Interviewer: The target is mannose-1-phosphate guanylyltransferase, with the sequence MKPETTKRPWGSFTRFTNNEPSTVKILHIDKGEEFSLQYHTHRQEFWKILKGNPTVIVGDKTEYPKEGDEFTIIPHTNHRISAPNDDVSVLEISTGQFDEDDIVRIEDKYNR

The starting minibinder is GEEVEIEYFSVEVPDEDGELVEVEFKVEEGENEITFTPLGPPLSISVILKAVESVLRRLEERKQ

Folding the sequences together gives this model.
């Protein structure tokens, strides 16, 4: 499988073509909680902030996004979302081959 | 077991070119997670976002 870039008069976009469906999740993170700092080896993730004021790590950057801000996380990219200020809801779209065990945790508050 | 409510939705949304596309989802609602599994051919992120928003609106209206 390889990405295809399509051009339009306004710019371009890239899509992945494969036989596997995408998985979309809405995740809720309670105030004071966080995901592990992690990456995936085969899947790409897209995040859109639905509610709250999270702290987001993608690669070597730390961001403080607001509702509506979006992130693309390609394979092998460290990422984490934390809810230090309020409850957070995030939309996650995973594309590529889905495997629940495709996760490498680097830092984990819960020592998993 | 685990308490997950399963429901199926079909919605029509415009794609990047304005063409209406039918998107069908299996929707699984758990404690801290709602999972949408598209049941058709692969879709662009923009189509998925529009379709998820449409399903969420229907779900929200039923709680009213």
């Amino acid at each position: 499988m390889k990405p295809e870039t399509t051009k339009r008069p306004w710019g371009s976009f890239t899509r992945f073509t494969n036989n596997e469906p995408s998985t979309v999740k809405i995740l809720h993170i309670d105030k004071g909680e966080e995901f592990s700092l992690q990456y995936h080896t085969h899947r790409q993730e897209f995040w859109k902030i639905l509610k709250g004021n999270p702290t987001v790590i993608v690669g070597d950057k730390t961001e403080y996004p607001k509702e509506g801000d979006e992130f693309t996380i390609i394979p092998h990219t460290n990422h984490r979302i934390s809810a230090p200020n309020d409850d957070v809801s995030v939309l996650e779209i995973s594309t590529g081959q889905f495997d629940e065990d495709d996760i490498v945790r680097i830092e984990d508050k819960y020592n998993r | 077991g685990e308490e997950v409510e399963i429901e199926y939705f079909s919605v029509e949304v415009p794609d990047e070119d304005g063409e209406l596309v039918e998107v069908e989802f299996k929707v699984e609602e758990g404690e801290n997670e709602i999972t949408f599994t598209p049941l058709g051919p692969p879709l662009s992120i923009s189509v998925i976002l529009k379709a998820v928003e449409s399903v969420l609106r229907r779900l929200e209206e039923r709680k009213q």

Designer: All structures and binding changes here are computed predictions, not measurements.

Interviewer: What does N32R do in the first round?

Designer: The binder's loop residue N32 makes a backbone hydrogen bond with target H28. Arginine is predicted to be neutral. It keeps that bond and adds a salt bridge to target D30, perhaps too exposed to matter. N32 stays.

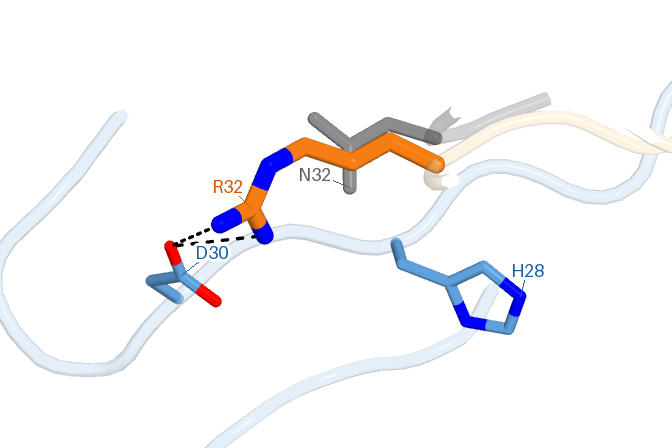
N32R beside target H28 and D30, with the old side chain gray, the new one orange and target residues blue. Only one of the repeated predictions is pictured each time, with dashes for its possible hydrogen bonds; the text goes by what most predictions agree on, which may be fewer bonds.

Interviewer: What about E33Y, on the binder's third strand?

Designer: E33 rests against target K25 and L27, forming a salt bridge with K25. Tyrosine is expected to hurt, so it is dropped. The variant cannot be placed reliably, but losing the charge pair is a plausible cause.

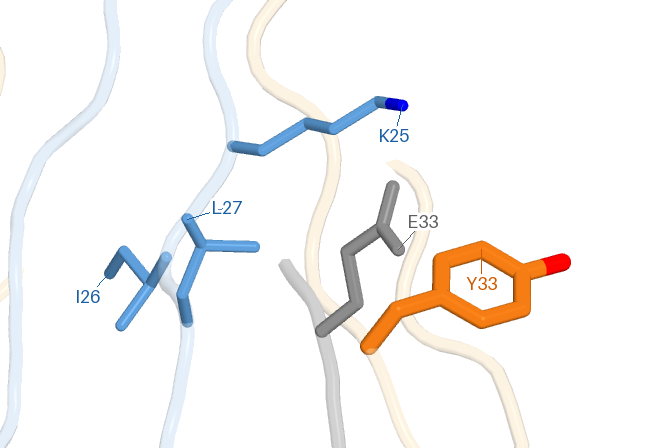
E33Y with target K25, I26 and L27.

Interviewer: And I34T, next door?

Designer: I34 hydrogen-bonds to target I26, backbone to backbone. Threonine is predicted to be tolerated, though its pose is uncertain. A backbone bond may be indifferent to this swap. I34 remains.

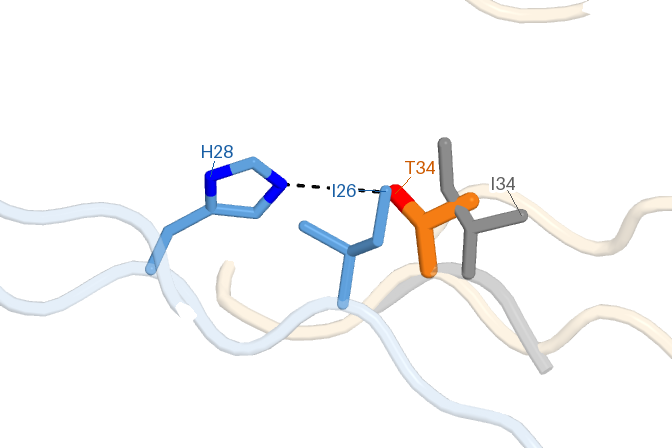
I34T with target I26 and H28.

Interviewer: How does N32Q fare?

Designer: This is again the residue bonded to target H28, and the modelled interaction is essentially unchanged. The backbone bond persists, and binder P42 picks up a contact with target N19. The mutation is not kept.

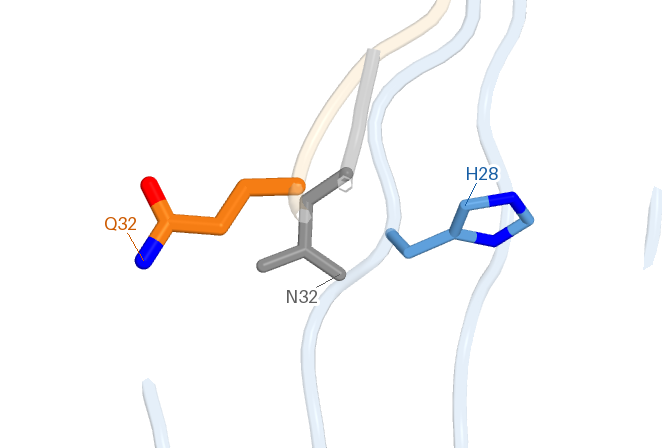
N32Q beside target H28.

Interviewer: What happens with L56F, in the helix?

Designer: L56 lies against target I26. Phenylalanine is predicted to be advantageous and enters the working design. Its ring reaches target L50 and S89 as well as I26, probably filling space that leucine leaves open. Other helix contacts shift too: I45 meets target I93, I48 moves from I93 to V24, and V52 meets I26.

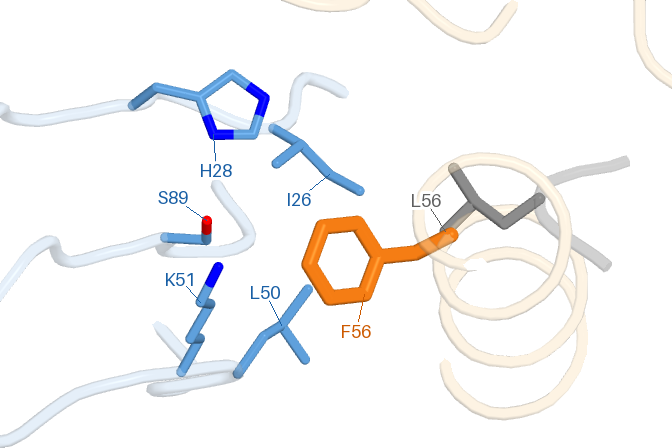
L56F among target I26, H28, L50, K51 and S89.

Interviewer: And E33I, on that background?

Designer: Here E33 touches target K25 and pairs with its charge. With isoleucine the modelled interaction gets weaker, although it contacts K25 and L27, and binder N32 gains a hydrogen bond to the target H28 backbone. Together with tyrosine, this suggests that nonpolar contact cannot replace the salt bridge. E33 stays.

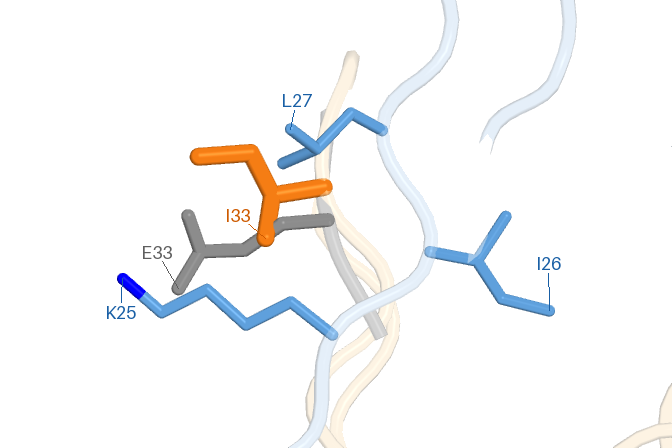
E33I with target K25, I26 and L27.

Interviewer: What does F56W do?

Designer: F56 sits against target I26, L50 and S89. Tryptophan is predicted to be neutral. It keeps those partners and also touches K51, so the site seems to accept a larger ring without rewarding it. F56 is retained.

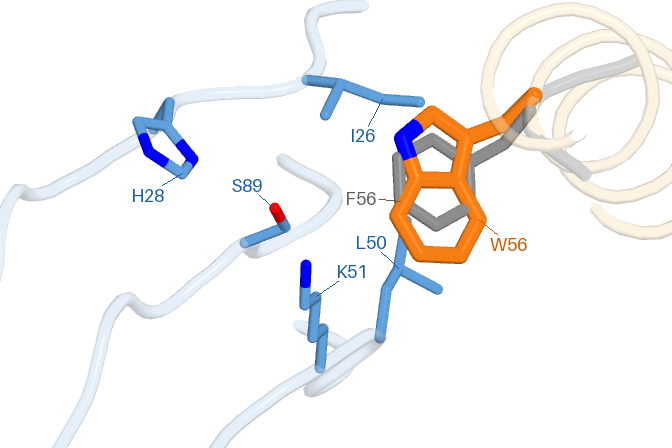
F56W among target I26, H28, L50, K51 and S89.

Interviewer: How about E60R, further along the helix?

Designer: E60 forms a salt bridge with target K51. The mutation is predicted to be deleterious and is discarded. No dependable pose emerges, but arginine would replace attraction to the lysine with likely repulsion.

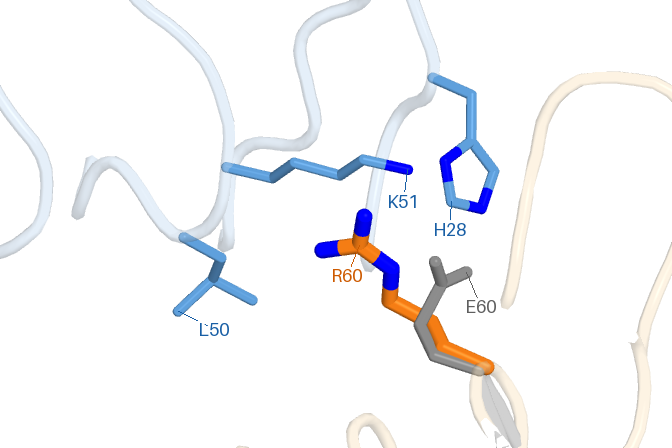
E60R laid onto the earlier design's pose, with target H28, L50 and K51.

Interviewer: And E16V, in a binder loop?

Designer: E16 leans on target F13. Valine is expected to make little difference. It has no lasting contact with the target, which suggests the F13 contact contributes little. E16 stays.

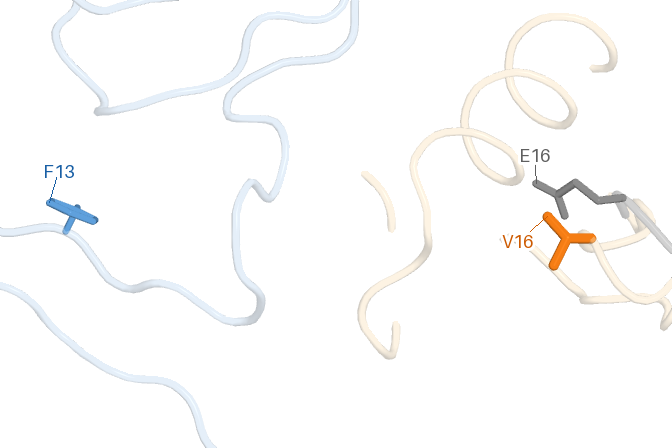
E16V near target F13.

Interviewer: What comes of E60Q?

Designer: This again changes the partner of target K51, and it is predicted to be damaging. The pose is doubtful, but glutamine is close to glutamate in size, so both substitutions point to the negative charge as what matters. E60 is kept.

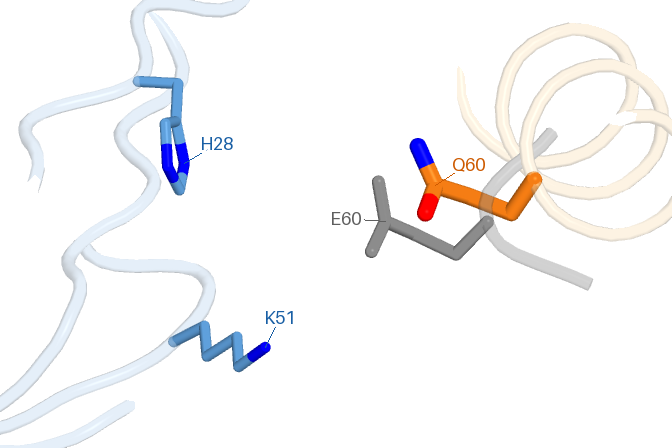
E60Q with target H28 and K51.

Interviewer: What about I45R, early in the helix?

Designer: I45 contacts target F16 and I93. The modelled interaction gets stronger, and R45 joins F56 in the working design. Arginine only grazes target Q44, F46, I93 and T95, while binder E16 loses its contact with F13. These contacts do not explain the gain.

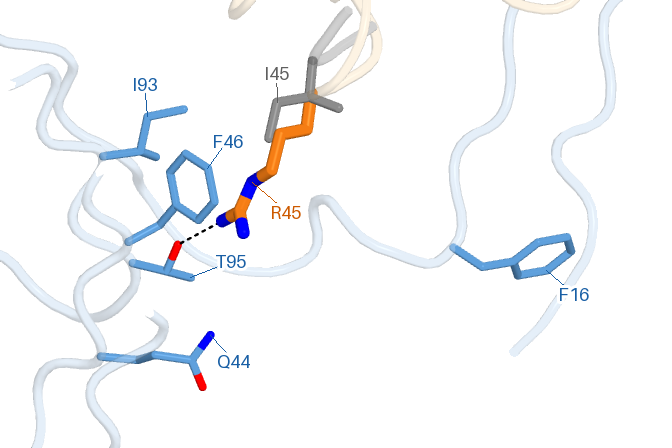
I45R among target F16, Q44, F46, I93 and T95.

Interviewer: And L49A, a turn further on?

Designer: L49 presses against the target's hydrophobic F46, L91 and I93. Alanine is expected to help and is carried forward. It only brushes those residues. Possibly the smaller side chain lets the helix settle better, though the contacts alone do not establish that.

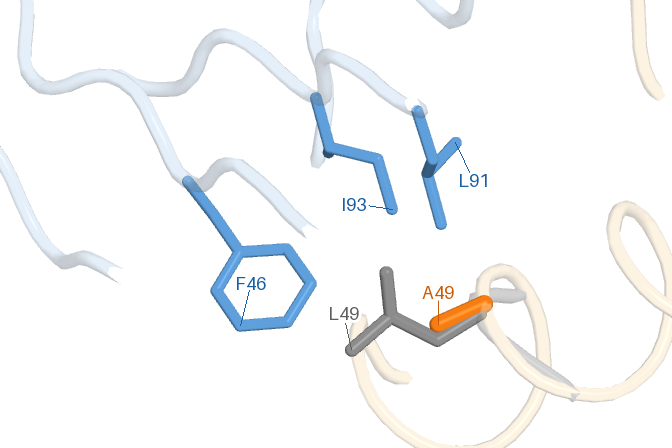
L49A with target F46, L91 and I93, the old binder laid onto the new pose.

Interviewer: Back on the strand, what does F36W do?

Designer: F36 makes a backbone hydrogen bond with target V24, and its ring lies on V24 and I26. Tryptophan is predicted to be severely damaging, so F36 stays. The variant has no trustworthy pose; the larger ring may not fit without disturbing the strand pairing.

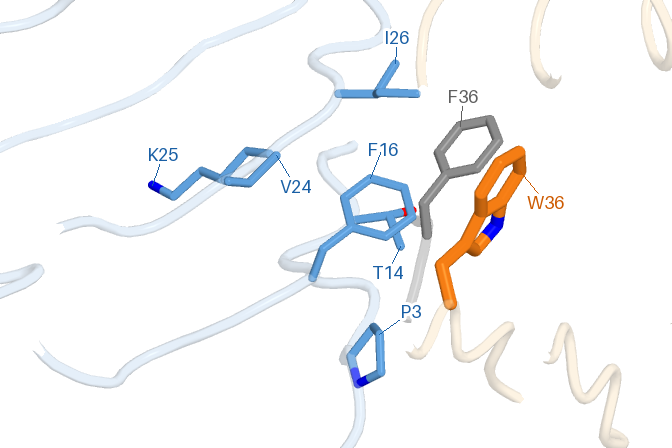
F36W with target P3, T14, F16, V24, K25 and I26.

Interviewer: How does N32R fare in the current working design?

Designer: N32 still has its backbone bond to target H28, and arginine is again predicted to be neutral. The bond survives, and R32 forms a salt bridge with the target's E33, while the binder's own E33 loses touch with target L27. The backbone seems to be what counts here, and N32 remains.

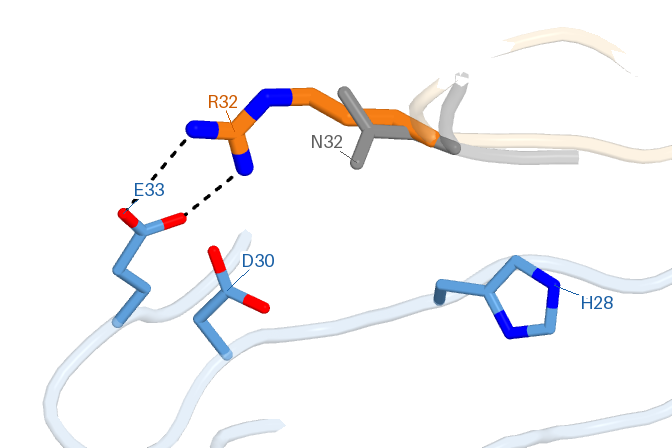
N32R with target H28, D30 and E33.

Interviewer: And L43M, in the loop before the helix?

Designer: L43 just skims target P21. Methionine is predicted to be tolerated, without a gain, and is not adopted. It makes no consistent target contact, so this position is probably peripheral.

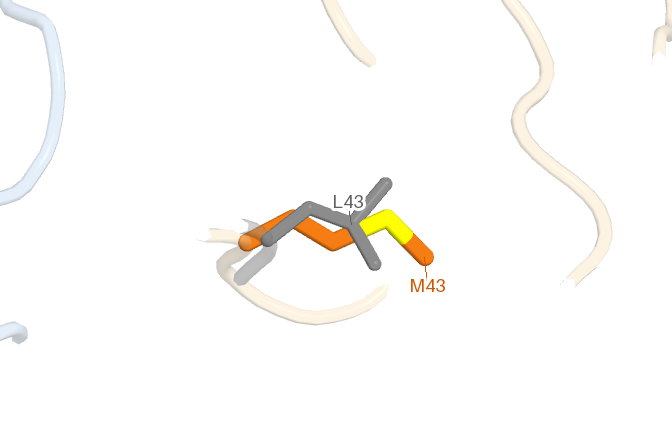
L43M, with no target residue close enough to be drawn.

Interviewer: What happens with F56L?

Designer: F56 now contacts target I26, L50, K51 and S89. Restoring leucine is expected to hurt greatly. Its pose is uncertain, but the result fits the idea that this patch needs the reach of an aromatic ring. F56 stays.

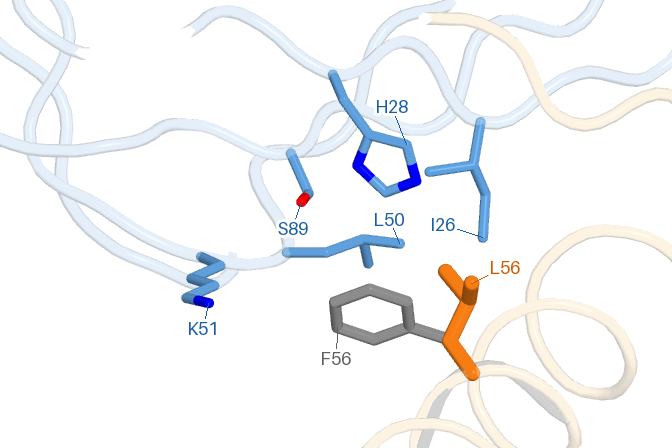
F56L laid onto the earlier design's pose, with target I26, H28, L50, K51 and S89.

Interviewer: Which design comes out best overall?

Designer: The one carrying I45R+L49A+L56F, which has a confidently modelled interface and is predicted to bind far better than the start. Its sequence is GEEVEIEYFSVEVPDEDGELVEVEFKVEEGENEITFTPLGPPLSRSVIAKAVESVFRRLEERKQ

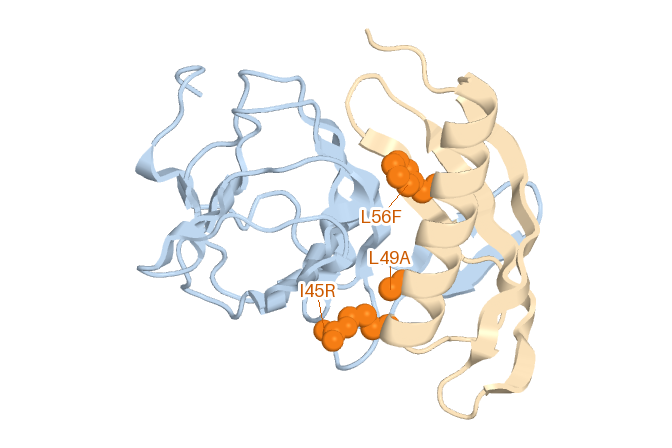
The final complex, target pale blue and binder pale orange, with side chains that differ from the start as orange spheres.

Interviewer: What does this target want from a binder?

Designer: The predictions favor a strand and a helix working together. Binder positions 32, 34 and 36 pair through their backbones with target H28, I26 and V24. Position 32 accepts several polar side chains, and 34 appears to tolerate threonine, but 36 favors phenylalanine strongly over tryptophan.

On the helix, the predictions favor an aromatic ring at 56, against target I26, L50 and S89, a small residue at 49, and arginine over isoleucine at 45. I48 and V52 add hydrophobic contact with target V24, I26 and L91. E53 pairs with target K48, and R57 hydrogen-bonds to the target L50 backbone. Those four binder positions are untested by mutation.

Glutamates at 33 and 60 are favored opposite target K25 and K51. The changes to avoid are removing either charge, enlarging the ring at 36 and shrinking 56 to leucine.